Interviewer: What surface does this minibinder cover?

Designer: A patch of strands and loops on glycine cleavage system protein H from a Pseudomonadota bacterium. It is largely acidic, with a tryptophan, a tyrosine and an arginine among the carboxylates.

Interviewer: The target sequence is: MKEITEYQDGLLWMVEEGDAMLIGITQSALDACGAVGEVESADAGDEYEAGDWIGEIRGKNSTIDIVAPFDLKVVEVNEQVVDQPSQLEDDPTGDAWILRVERATADE

The 94-residue starting binder is: SELREELQEAIRRFRETGDERKLIRDLKPVFFKFGLKEILDFARDHRGDEEAVRRFLERARREERFREGFRSRLMLSILEAVARGRIGEIANLQ

Co-folded model of the target and the binder:
């Protein structure tokens, strides 16, 4: 059972997938930011704290920062989207994820 | 001091590689953490238009959310270099 959670004022979504979370951009944010020219992501393998910058989507009208919603490790970057940012616009279902992350805890 | 250390580490890596794209990417988390990423983005988008960046900075100085970052002369020097389109000069900053 997959539940989509929106965060960062409805700009981003996240969904559980196994032990990981996928993170992407909402359609309303995509519409507002305009034609996407660049997608950047933190490197896979690194850990971040809640509130850290882990990527961005640069559109014609604005830039949307991807902020870590919790302490996490970046485990995978969607290279197709980074290489060809317009793929975010081509997915009407919103299934085009940008980052796959795993929760990091103090207990490890 | 944490801010200065993180900025100096990004600059040190830039001195070793000469990779301007990597430098800017390394700076984004630091500028975000200390409140000036929006201004860094503006400076990149308006590089070469120093007047536009100066006017933006004048307005931004009055906003509480930017106050901590504006105390860092190093951050401001980086912003000026980006605004001038002279990212390579960042290698010379102390």
């Amino acid at each position: 059972m997959k539940e989509i959670t929106e965060y960062q004022d409805g700009l981003l979504w996240m969904v559980e997938e196994g032990d990981a979370m996928l993170i992407g951009i909402t359609q309303s944010a995509l519409d507002a930011c305009g034609a996407v020219g660049e997608v950047e992501s933190a490197d896979a393998g690194d850990e971040y704290e809640a509130g850290d910058w882990i990527g961005e989507i640069r559109g014609k009208n604005s830039t949307i920062d991807i902020v870590a919603p919790f302490d996490l490790k970046v485990v995978e970057v969607n290279e197709q989207v980074v290489d060809q940012p317009s793929q975010l616009e081509d997915d009407p279902t919103g299934d085009a994820w940008i980052l796959r992350v795993e929760r990091a805890t103090a207990d490890e | 001091s944490e801010l200065r250390e993180e900025l100096q580490e990004a600059i040190r890596r830039f001195r070793e590689t000469g990779d301007e794209r990597k430098l800017i990417r390394d700076l984004k988390p630091v500028f975000f953490k200390f409140g000036l990423k929006e201004i860094l983005d503006f400076a990149r988008d308006h590089r070469g238009d120093e007047e536009a960046v100066r006017r933006f900075l004048e307005r931004a100085r009055r906003e509480e959310r930017f106050r901590e970052g504006f105390r860092s002369r190093l951050m401001l020097s980086i912003l000026e270099a980006v605004a001038r389109g002279r990212i390579g000069e960042i290698a010379n900053l102390q």

How should we read the results?

Designer: Every structure and every change in binding is computed rather than measured.

Interviewer: We begin with K28F+K37H on the binder. What do those lysines touch?

Designer: Both lie against target W53. From helix 2, K28 forms salt bridges with target E40 and E56; from helix 3, K37 pairs with E56 and D65. The mutations are expected to reduce affinity sharply, and no reliable binding pose emerges. Lost charge pairing is a likely cause. The starting sequence remains the working design.

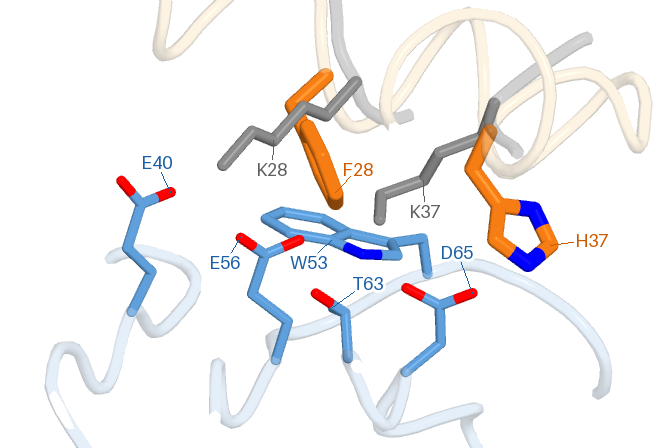
K28F+K37H is overlaid on the earlier pose near target E40, W53, E56 and D65, with old side chains gray, new ones orange and target residues blue. Here and below, any dashes link polar atoms that lie close in one sampled model; the text follows the consensus of the predictions, so the two can differ.

Interviewer: What about K37R+D45Q?

Designer: Binder K37 pairs with target E56 and D65, and binder D45 with target R58. This combination is also expected to reduce affinity greatly, leaving the placement uncertain. Arginine keeps the charge, so its shape or the loss of D45's salt bridge may be responsible.

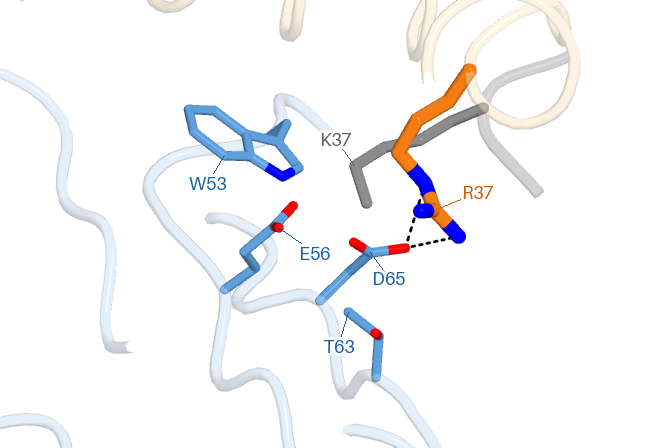
K37R is shown with target W53, E56 and D65.

Interviewer: And F14Y+L76V?

Designer: Neither binder residue, in helices 1 and 6 respectively, touches the target consistently. The pair is expected to enhance affinity and joins the working design. The new side chains make no lasting contact either. Elsewhere, binder D41 now meets target T63, and binder R44 pairs with target E38 and rests against R58, while binder K37 keeps its salt bridge to target D65 but loses the packing. The contacts don't explain how either mutation brings this about.

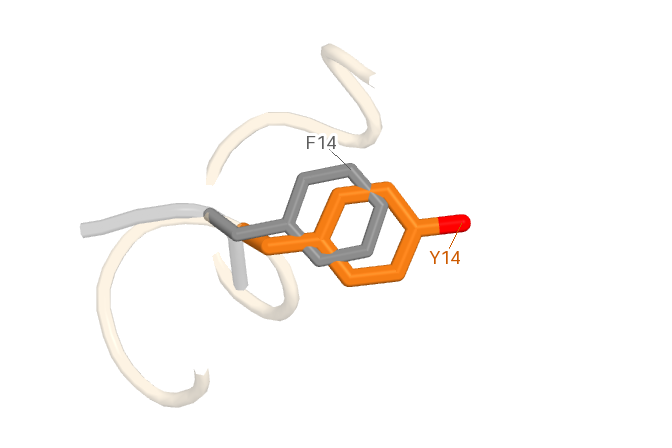
F14Y is shown with no target residue near enough to draw.

Interviewer: How does K37R+R44W fare on that background?

Designer: Binder K37 contacts target W53, E56 and D65, while binder R44 reaches target E38 and R58. Affinity is expected to be much reduced, with no dependable pose. Both variants containing K37R fare badly, which suggests charge alone is insufficient there, although neither isolates it.

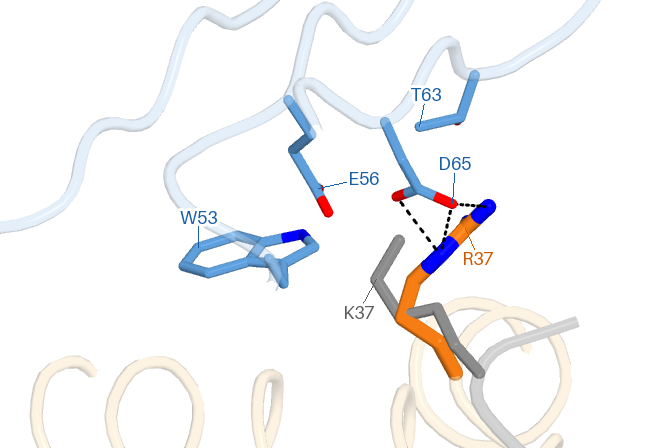
K37R appears beside target W53, E56, T63 and D65.

Interviewer: What happens with T17S+P29K?

Designer: Binder T17, in helix 1, has no regular partner; P29, in helix 2, rests on target W53. Affinity is expected to stay about level, so the working design stands. The new lysine lies against target Y48, binder R25 gains packing with target E40 and W53, and binder R44 loses its bridge to target E38. These changes may cancel.

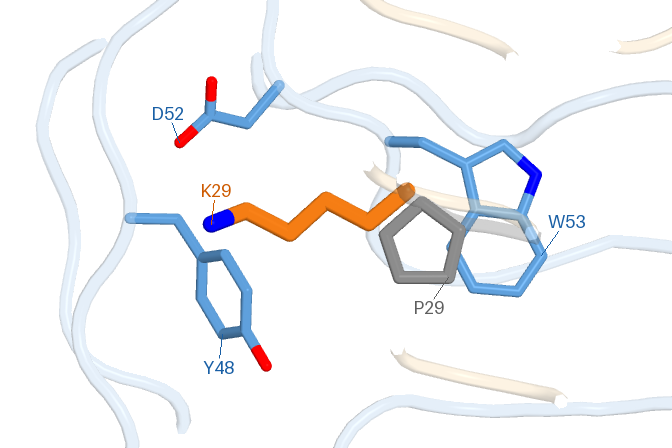
P29K is shown with target Y48, D52 and W53.

Interviewer: The next round is R25I+D45Q.

Designer: Binder R25, in helix 2, currently pairs with target E40, and binder D45 with target R58. Replacing both is expected to reduce affinity severely. No convincing complex is predicted, plausibly because neutral side chains cannot preserve either salt bridge.

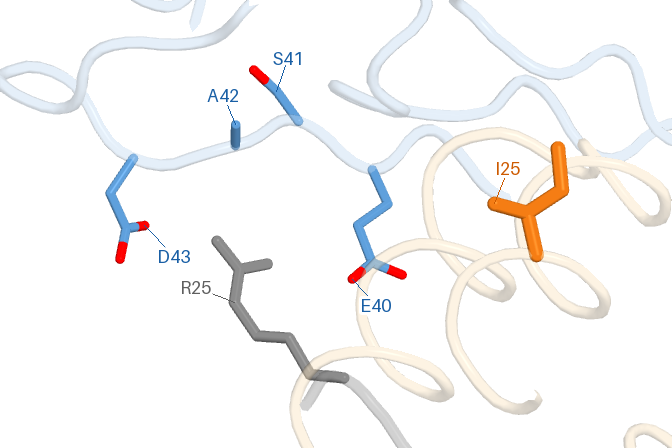
R25I is overlaid on the earlier pose beside target E40, S41 and D43.

Interviewer: And R25H+K37Q?

Designer: Binder R25 pairs with target E40, and binder K37 with target E56 and D65. Here too, the change is expected to reduce affinity greatly, and the pose is unresolved. Glutamine is neutral and histidine mostly so, which probably leaves those acids without good partners.

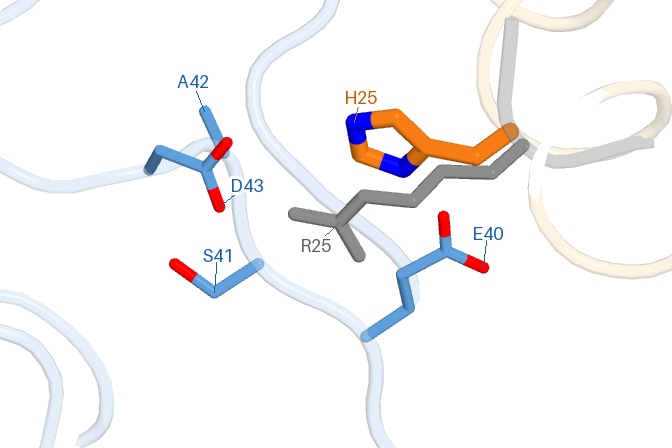
R25H is laid onto the earlier pose near target E40, S41 and D43.

Interviewer: What does K28Y+D45W do?

Designer: Binder K28 touches target W53 and pairs with E40 and E56; binder D45 pairs with target R58. These substitutions are expected to reduce affinity steeply. Their contacts cannot be assigned, but large neutral rings would sacrifice charge pairing and might crowd the interface.

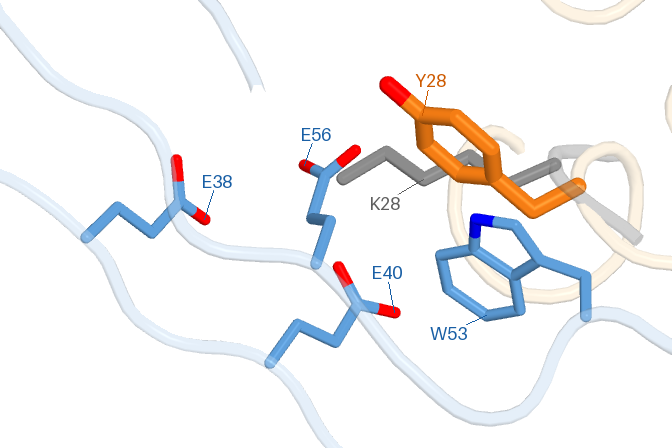
K28Y is superimposed on the earlier pose with target E40, W53 and E56.

Interviewer: How about K37M+D41E?

Designer: Binder K37 lies on target W53 and pairs with E56 and D65. Binder D41, a helical turn away, sits near those same acids and touches target T63. Expected affinity is greatly reduced, without a trustworthy pose. Methionine offers a similar hydrophobic stem but no charge, while the longer glutamate may worsen repulsion.

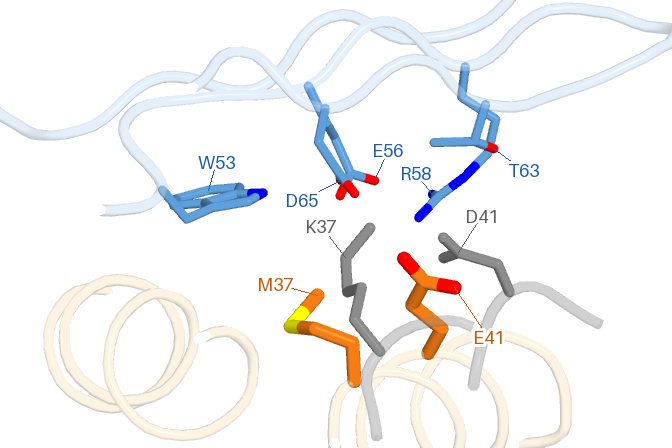
K37M+D41E is shown among target W53, E56, R58, T63 and D65.

Interviewer: And K28Y+R44W?

Designer: Binder K28 engages target E40, W53 and E56, and binder R44 meets target E38 and R58. The pair is expected to reduce affinity heavily, with no clear docking arrangement. Removing positive charges opposite an acidic surface is a plausible cause, as is added bulk.

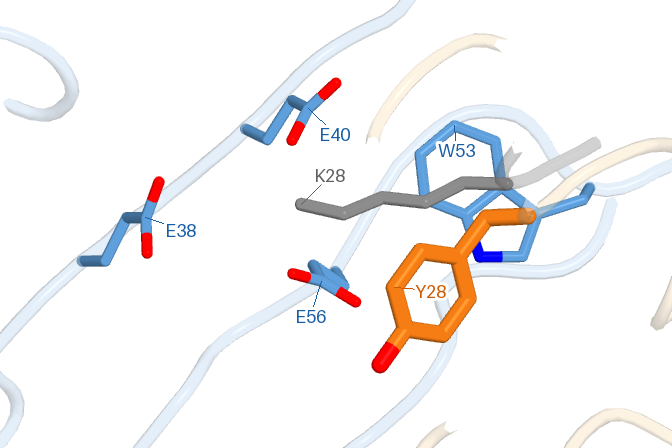
K28Y is placed on the earlier pose near target E38, E40, W53 and E56.

Interviewer: What comes of P29F+R44Y?

Designer: Binder P29 touches target W53; binder R44 pairs with target E38 but lies against the similarly charged R58. This change is expected to enhance affinity, and both mutations enter the working design. Binder F29 spreads across target Y48, D52 and W53, while Y44 has no persistent partner. Binder K37 regains packing with target D65, binder D41 leaves target T63, and binder K28 loses target E40 and sits near R58. Broader aromatic packing, relief of repulsion at position 44, or both could explain the gain.

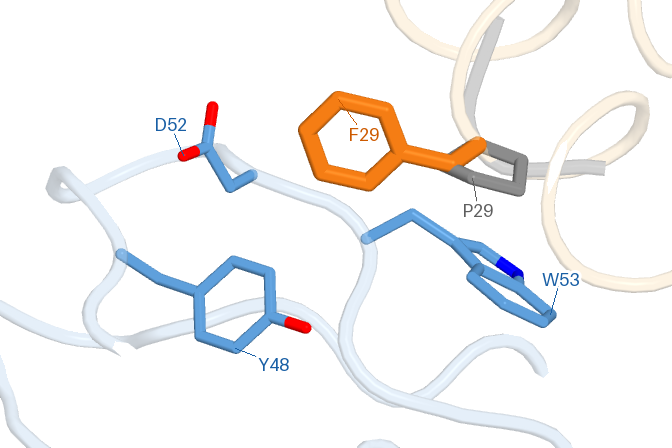
P29F is shown with target Y48, D52 and W53.

Interviewer: Next comes E6R+K33R.

Designer: Neither binder E6, in helix 1, nor K33, in helix 2, holds a target contact. The mutations are expected to leave affinity essentially unchanged and are not kept. R33 does pair with target D52, but that bridge may barely repay the cost of displacing water.

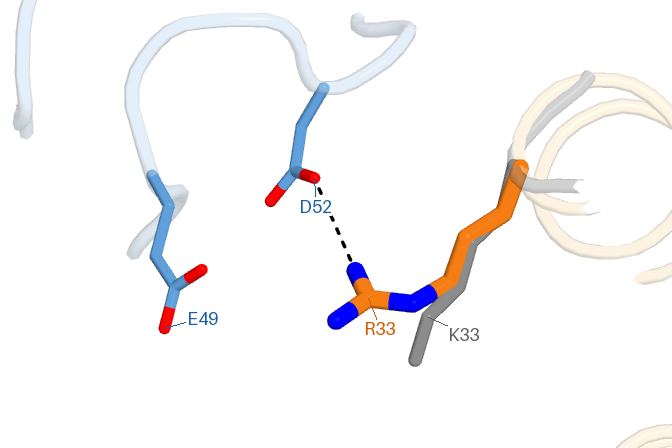
K33R appears with target E49 and D52.

Interviewer: What about R25K+K37Y?

Designer: Binder R25 now hydrogen-bonds to the backbone of target S41 and pairs with D43. Binder K37 contacts target W53, E56 and D65. Together the mutations are expected to reduce affinity drastically, leaving no credible pose. Tyrosine cannot supply K37's charge, and lysine may not reproduce arginine's hydrogen-bond geometry.

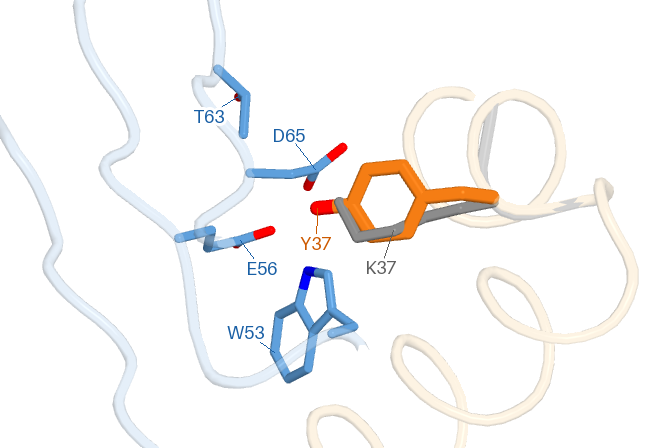
K37Y is overlaid on the earlier pose beside target W53, E56 and D65.

Interviewer: And the binder mutations F32Y+E38P?

Designer: Binder F32, in helix 2, sits against target W53, D65 and V67; the binder's own E38, in helix 3, has no stable contact. Little change in affinity is expected, so the working design stays. Y32 keeps the same partners and P38 gains none, suggesting that the site accommodates either ring.

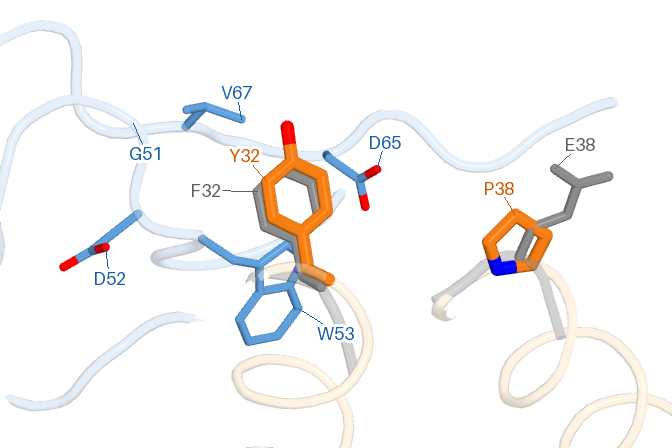
F32Y+E38P is shown with target W53, D65 and V67.

Interviewer: How does R25D+K28H turn out?

Designer: Binder R25 engages target S41 and D43, while binder K28 meets target W53 and E56. The swap is expected to reduce affinity sharply, and the binding position becomes uncertain. Aspartate probably repels the nearby acids, and histidine would be a poor substitute for lysine's charge.

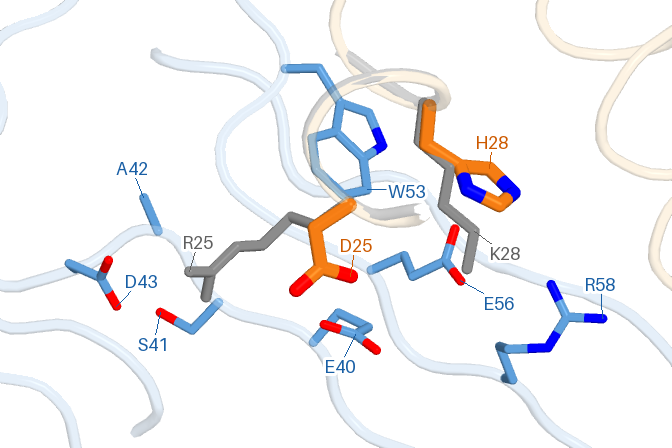
R25D+K28H is laid onto the earlier pose near target S41, D43, W53 and E56.

Interviewer: What of K37A+D45A?

Designer: Binder K37 bridges to target E56 and D65, and binder D45 to target R58. Trimming both is expected to reduce affinity greatly, with no reliable complex. Alanine adds no bulk, so lost interactions are a likelier explanation than crowding.

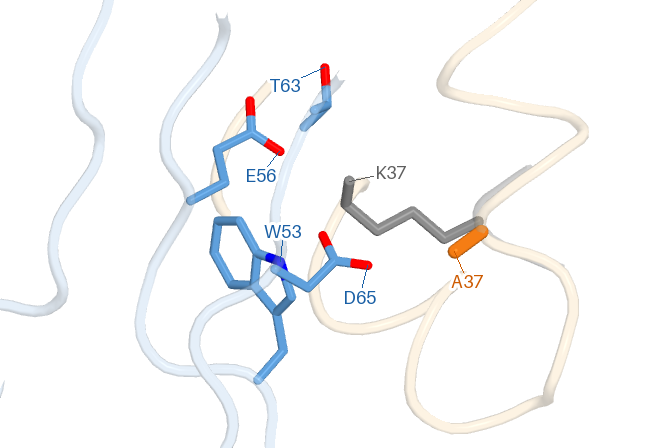
K37A is superimposed on the earlier pose with target W53, E56 and D65.

Interviewer: And R21Q+F32M?

Designer: Binder R21, in helix 2, pairs with target E40, and binder F32 covers target W53, D65 and V67. Affinity is expected to be severely reduced, and the new contacts are uncertain. Losing the salt bridge, trading a flat ring for a flexible chain, or both may account for it.

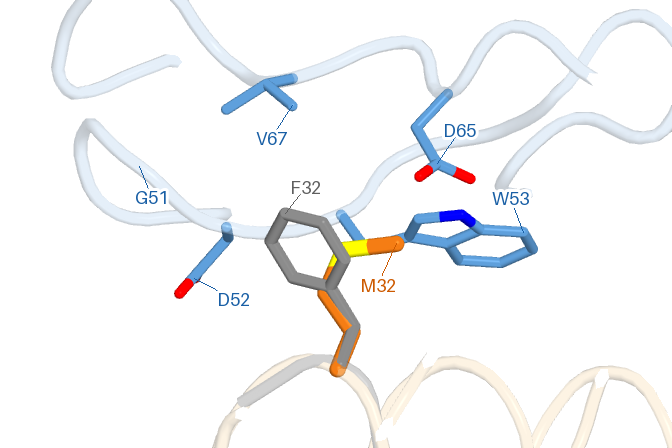
F32M appears beside target W53, D65 and V67.

Interviewer: Which design comes out best overall?

Designer: The one carrying F14Y+P29F+R44Y+L76V, a combination expected to enhance affinity over the start, with a confidently predicted interface.

Its sequence is: SELREELQEAIRRYRETGDERKLIRDLKFVFFKFGLKEILDFAYDHRGDEEAVRRFLERARREERFREGFRSRLMVSILEAVARGRIGEIANLQ

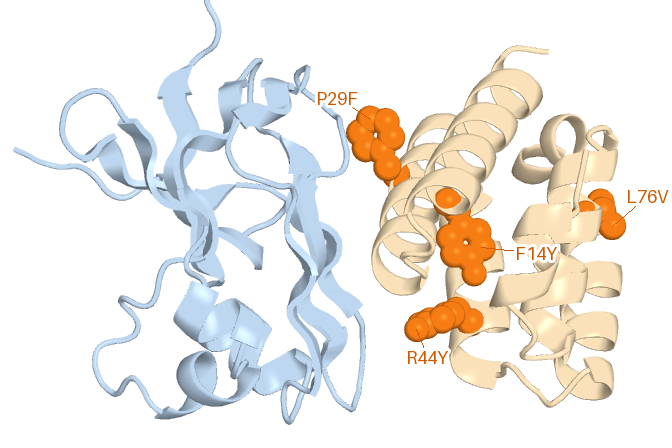
The whole final complex shows the target in pale blue, the binder in pale orange and the side chains that differ from the start as orange spheres.

Interviewer: What does this target want from a binder?

Designer: Because mutations come in pairs, preferences at single positions are inferences. The predictions favor aromatic packing around target W53, surrounded by complementary charges from binder helices 2 and 3. On the binder, that means phenylalanine at 29, reaching toward target Y48, and phenylalanine or tyrosine at 32.

They also favor binder arginines at 21 and 25 for target E40 and D43, and lysines at 28 and 37, whose stems lie on target W53 while their charges meet E56 and, for K37, D65. Binder aspartates at 41 and 45 complement target R58. Binder position 44 can do without its positive charge, at least alongside F29.

The changes to avoid, by these predictions, are neutralizing or reversing the paired charges that remain, removing the ring at 32, and replacing binder K37, even with arginine.